A tyrosine on one helix of the target, a nucleotidyltransferase from Cyanobacteriota, marks this site. Around it lies a mostly helical surface of leucines, isoleucines and prolines, interspersed with charged residues. The binder is a 79-residue miniprotein with an N-terminal loop and two helices. Every structure and binding effect described here is predicted by computation, not measured.

Target: MSSRTWKLRVRDILIAIESIRQRTSGLTYEAFSKNETLVDSILYKYVVIGEAARQIPEEIQKLAPDVPWRLMNDIRNVIAHEYFQVRLDIVWQGIHEELPLLVEPLQHLLESEAED

Starting binder: QKVYRMSKKQKRSLIIFFLQLAFLRYINKKKENKKNGGGDDDDEEIIKKILEILKEYAEDDPEIDELYKEFIEEIKKLQ

The two are predicted to dock like this:
């Protein structure tokens, strides 16, 4: 029973990151920023990441201590698509620079012995 | 069996990124409240939380300390 909830949430984050990468592969910032449907789908994935992170118990979060869990917990309330049209550069940077940094620590978390 | 550790540069980049997202929430909420004429208490709690987190990270990291100073200057512009 130990892996049912928090491992699903970690996988939700990893799936969202991979989906974001696939949907923006090969695009320029200009092409991304002008595609409102794509931007909306990416912003929704950011919300999914924040919501999943919030649902992971603190004792599990401590097993990945370099992930900034406290800051991620509020991301779902941060992203409203109508206001992000002003700062899509920050969203774009996250796609290529910051979100990929989460992959290795989260994959290691899934391999942890906490489930025993 | 060791916990995965990021480099200091990678950890800093993540922290700055998520702080920028949190700050955008504050800005957007503030603009929406001006249009609707309410909601000041929630805005102040959000910014207090962001500044507390930023200050904790800034104590040992001059790049995060610089971001803290930039946030303070941007908040002043909204007043």

Each design mutates the parent, meaning the best binder so far.

## Design 1: Y4H+L19E+L21I

With Y4H+L19E+L21I, the binder's predicted hold loosens sharply. In the parent, Tyr4 rests on target Glu104, Pro105 and His108, Leu19 on target Leu71, and Leu21 on target Tyr46, Ile75 and Phe84. A carboxylate beside a leucine could be costly, but the variant has no reliable pose and the blame cannot be divided.

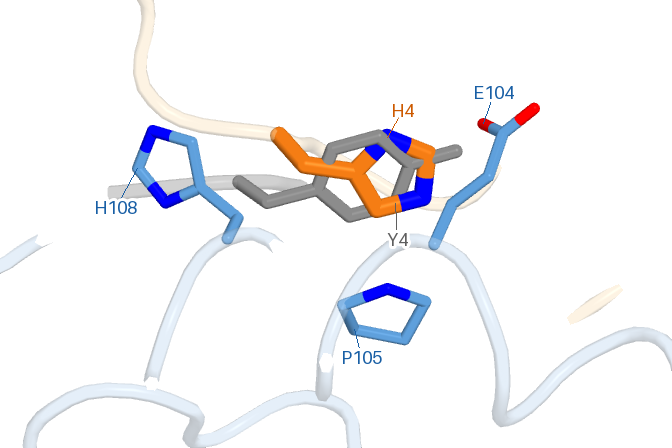
Y4H beside target Glu104, Pro105 and His108, with the old side chain gray, the new one orange and the target's residues blue. In every panel, a dashed line is a polar contact in that particular model; the description keeps to bonds found in a majority of the models.

## Design 2: L19M

The L19M variant is predicted to perform about as well as the parent, which stays. Methionine only grazes target Leu71, and binder Leu21 leaves target Ile75, both apparently tolerable losses.

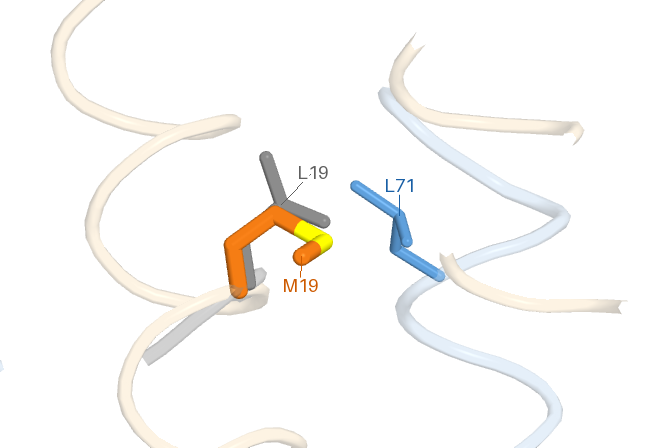
L19M next to target Leu71.

## Design 3: K49S

Scoring K49S suggests essentially unchanged binding. Lys49, on the binder's second helix, has no steady partner, whereas serine hydrogen-bonds to target Arg70. That bond may merely replace bonds to water, and the mutation is not kept.

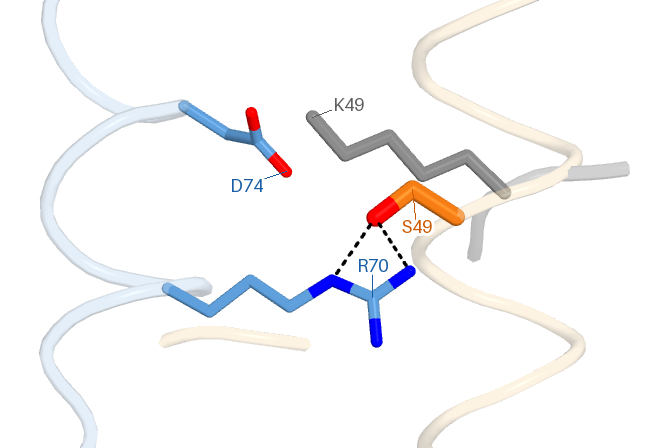
K49S with target Arg70 and Asp74.

## Design 4: Y4F+L14V+F18Y

With Y4F+L14V+F18Y, the modelled hold loosens. Each position gives up a target contact: Phe4 loses His108, the shorter Val14 loses Leu102, and Tyr18, bringing a hydroxyl to a nonpolar patch, loses Pro68. Thinner packing is the likely cause, though no mutation is isolated.

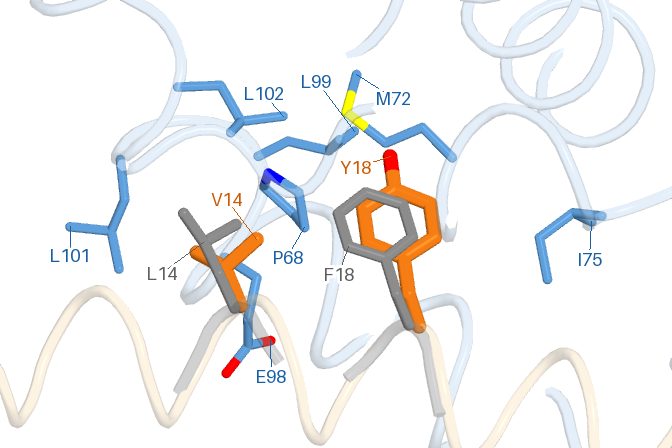
F18Y and L14V among target residues including Pro68, Met72 and Leu102.

## Design 5: K11R+F17V+L24K

The K11R+F17V+L24K variant is expected to perform far worse than the parent, and cannot be placed with confidence. In the parent, Lys11 pairs with target Asp66, Phe17 covers target Tyr46, Ile90, Gly94 and Glu98, and Leu24 meets target Phe84, Arg87 and Ile90. Losing the ring is one plausible culprit.

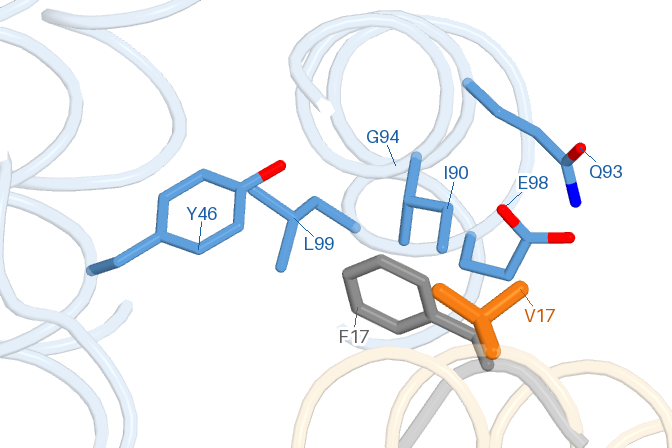
F17V laid onto the parent's pose, near target Tyr46, Ile90 and Gly94.

## Design 6: F17S

Scoring F17S suggests much poorer binding, again without a trustworthy pose. Removing this ring is thus damaging by itself. Target Gly94, having no side chain, probably leaves a hollow that phenylalanine fills and a small polar serine cannot.

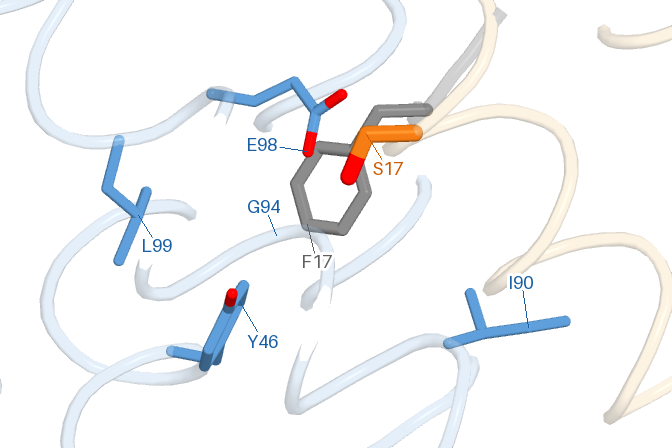
F17S with target Tyr46, Ile90, Gly94 and Glu98.

## Design 7: L21F

With L21F, the computed grip weakens. The ring keeps target Tyr46 and Ile75 and trades Phe84 for Val78 and Ile90, while binder Leu24 comes off target Arg87 and Ile90. The extra bulk seems to displace its neighbour one turn along the helix.

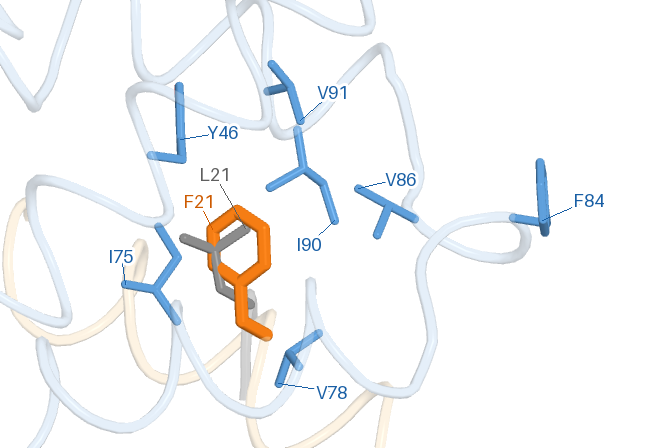
L21F amid target Tyr46, Ile75, Val78, Phe84 and Ile90.

## Design 8: Q10K+S13D+N28R

The Q10K+S13D+N28R variant is predicted to outperform the parent and replaces it. Lys10 still lies on target Leu101, Asp13 loses serine's hydrogen bond to target Glu98, and Arg28 leaves target Tyr83 to brush Ile79 and Ala80. These contacts hardly explain the gain. It may come from the binder's loop, where Val3 now touches target Leu63 and Tyr4 bonds to it backbone to backbone.

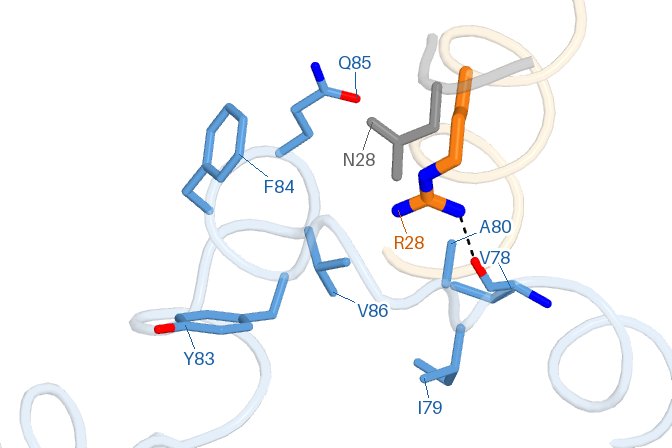
N28R near target Ile79, Ala80 and Tyr83.

## Design 9: I46L

Scoring I46L suggests better binding, and the mutation is carried forward. Both isomers only skim target Asp74 from the second helix, so the contacts offer no explanation.

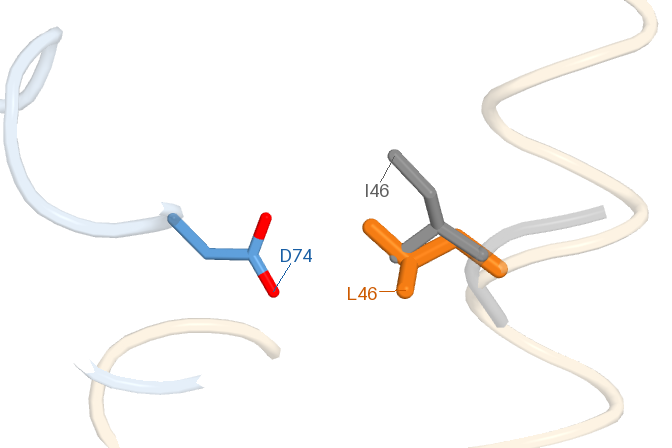
I46L beside target Asp74.

## Design 10: L14M+K31M+L46K

With L14M+K31M+L46K, the predicted hold slackens. Met14 keeps target Pro68, Leu101 and Leu102 but loses Glu98. Binder position 31 has no steady contact either way, and Lys46 fails to pair with target Asp74 despite its charge. Losing either leucine could be responsible.

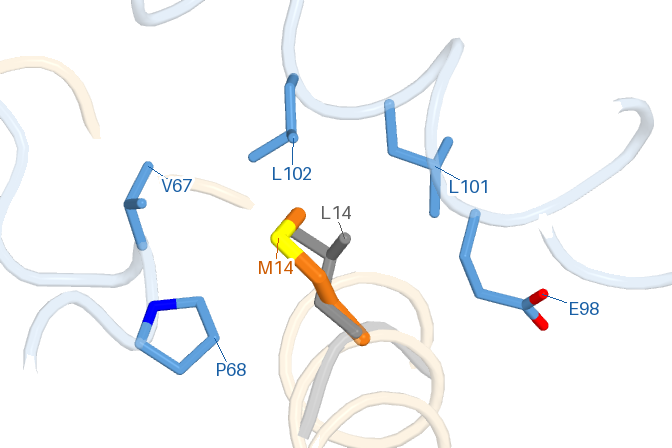
L14M with target Pro68, Glu98, Leu101 and Leu102.

## Design 11: D13S+L19M+R25A

The D13S+L19M+R25A variant performs better in the model and becomes the parent. Ser13 recovers its hydrogen bond to target Glu98, and Met19 stays on target Leu71. Where Arg25 reaches target Val78 and the Asp74 backbone, Ala25 sits against Glu82, Gln85 and Val86, while binder Ala22 takes over Val78. The smaller side chain may let the helix reseat, though the credit belongs to the set.

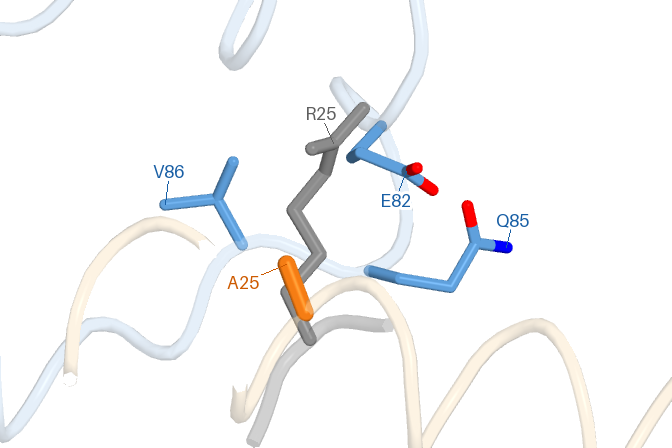
R25A, with the old binder laid onto the new pose, by target Glu82, Gln85 and Val86.

## Design 12: Y4I

Scoring Y4I suggests little change in binding, so tyrosine stays. Isoleucine loses the hydrogen bond to target Glu104 but keeps Pro105, His108 and the backbone bond to Leu63, and adds Ala64 and Leu109. The new nonpolar packing presumably compensates.

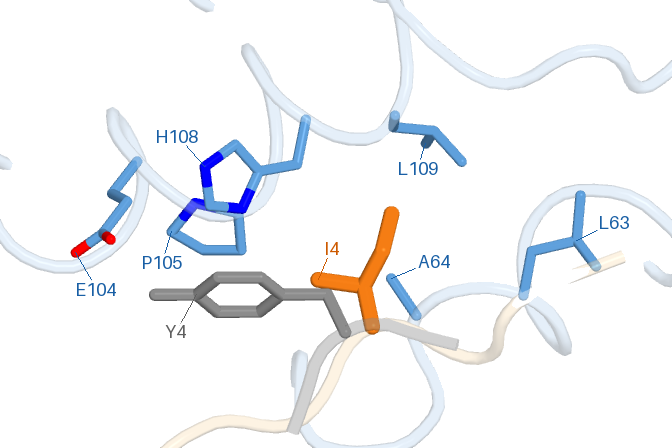
Y4I among target Leu63, Ala64, Glu104, Pro105, His108 and Leu109.

## Design 13: Y57I

With Y57I, the modelled hold loosens greatly. Tyr57 reaches from the binder's second helix to target Leu71, whereas isoleucine finds no lasting partner. Binder Ile15, Ala22 and Ala25 also lose contacts, suggesting that the ring helps seat the first helix.

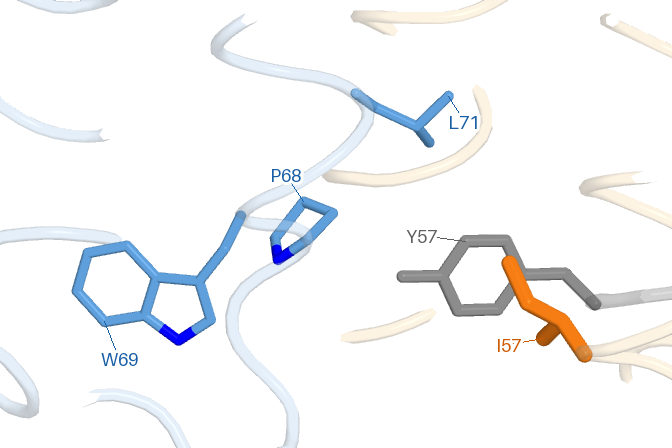
Y57I near target Pro68, Trp69 and Leu71.

## Design 14: F18N

The F18N variant is predicted to fare far worse than the parent. Phe18 spans target Pro68, Leu71, Met72 and Ile75, while asparagine retains only Leu71, and binder Leu21 slips off target Tyr46. A small amide is probably poor cover for so greasy a patch.

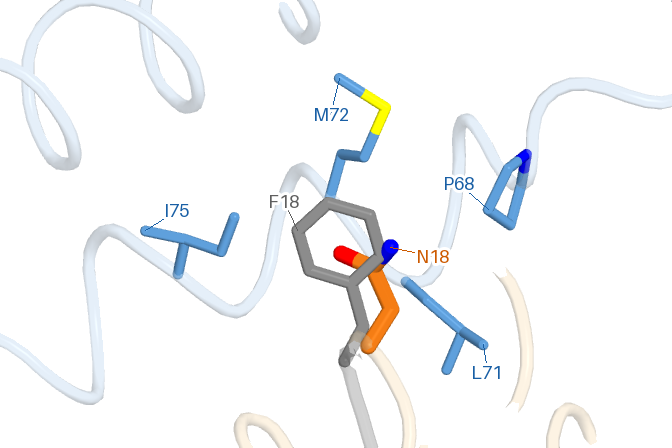
F18N against target Pro68, Leu71, Met72 and Ile75.

## Design 15: L24R

Scoring L24R suggests improved binding, making this the new parent. Arginine keeps leucine's contacts with target Arg87 and Ile90, and binder Arg28 now also lies against Arg87. Charge alone would argue against it, but arginines can stack, and their long stems can pack while the tips stay solvated, which may apply here.

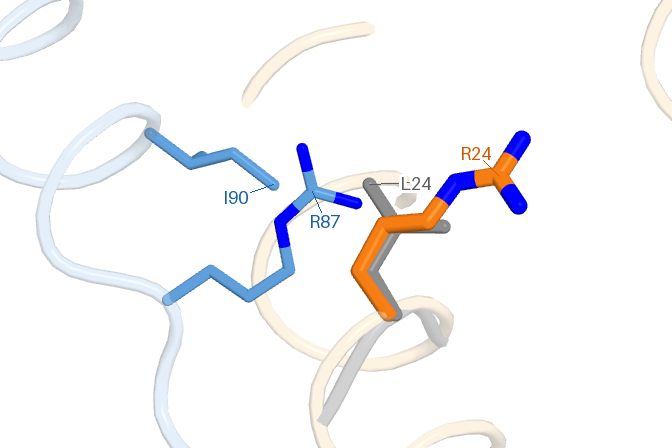
L24R with target Arg87 and Ile90.

## Design 16: K11N+A25S+R28Y

With K11N+A25S+R28Y, the computed hold weakens. Asn11 exchanges the salt bridge to target Asp66 for a bond to its backbone, Ser25 shifts to target Val78 and Phe84, and Tyr28 gives up target Gln85 and Arg87. Binder Tyr26, Lys29 and Glu32 lose hydrogen bonds to target Glu82, His81 and Gln85. The new bonds apparently cannot repay those lost.

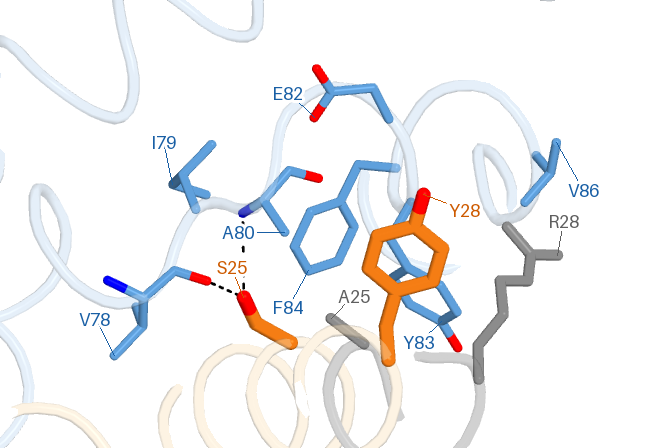
A25S and R28Y near target Val78, Glu82, Tyr83 and Phe84.

## Design 17: V3G+L14I+I53V

The V3G+L14I+I53V variant is expected to perform worse than the parent. Binder Ile14 and Val53 keep their partners, but Gly3 loses target Leu63 and Pro65, and binder Tyr4 loses its backbone bond to Leu63. A floppier loop is a reasonable guess, although the other mutations may contribute.

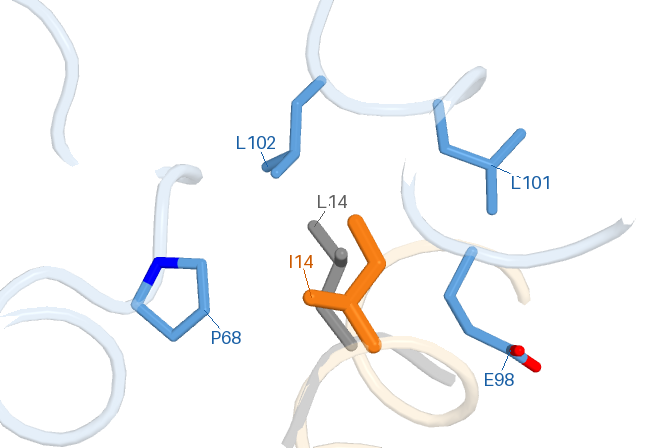
L14I with target Pro68, Glu98, Leu101 and Leu102.

## What the target wants

The best binder is design 15, which carries Q10K+L19M+L24R+R25A+N28R+I46L and is predicted to bind far better than the start.

Final binder: QKVYRMSKKKKRSLIIFFMQLAFRAYIRKKKENKKNGGGDDDDEELIKKILEILKEYAEDDPEIDELYKEFIEEIKKLQ

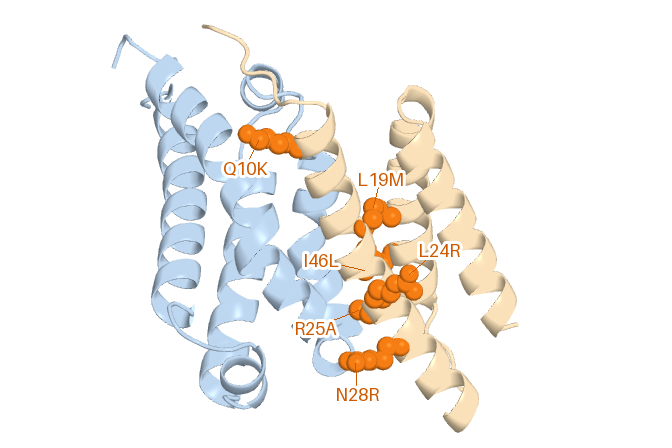
The final complex, with the target pale blue, the binder pale orange and side chains that differ from the start as orange spheres.

The predictions favor a binder with an aromatic core: Phe17 over target Tyr46 and Gly94, Phe18 on target Pro68, Leu71, Met72 and Ile75, and Tyr57 beside Leu71. Each of these rings proves very costly to replace with the smaller side chain tried. Binder position 21 prefers leucine to phenylalanine. Leucine also looks safest at 14, though its replacements all come in combinations.

Around that core, they favor a binder with Arg24 against target Arg87 and Ile90, and Leu46 on its second helix. Combined mutations more tentatively support a small Ala25, a long Arg28, Lys11 paired with target Asp66, and Val3 anchoring the loop. Binder positions 4 and 19 tolerate another hydrophobic residue, and 49 tolerates serine. The things to avoid are shrinking the core rings, putting polar groups in their place, and crowding position 21.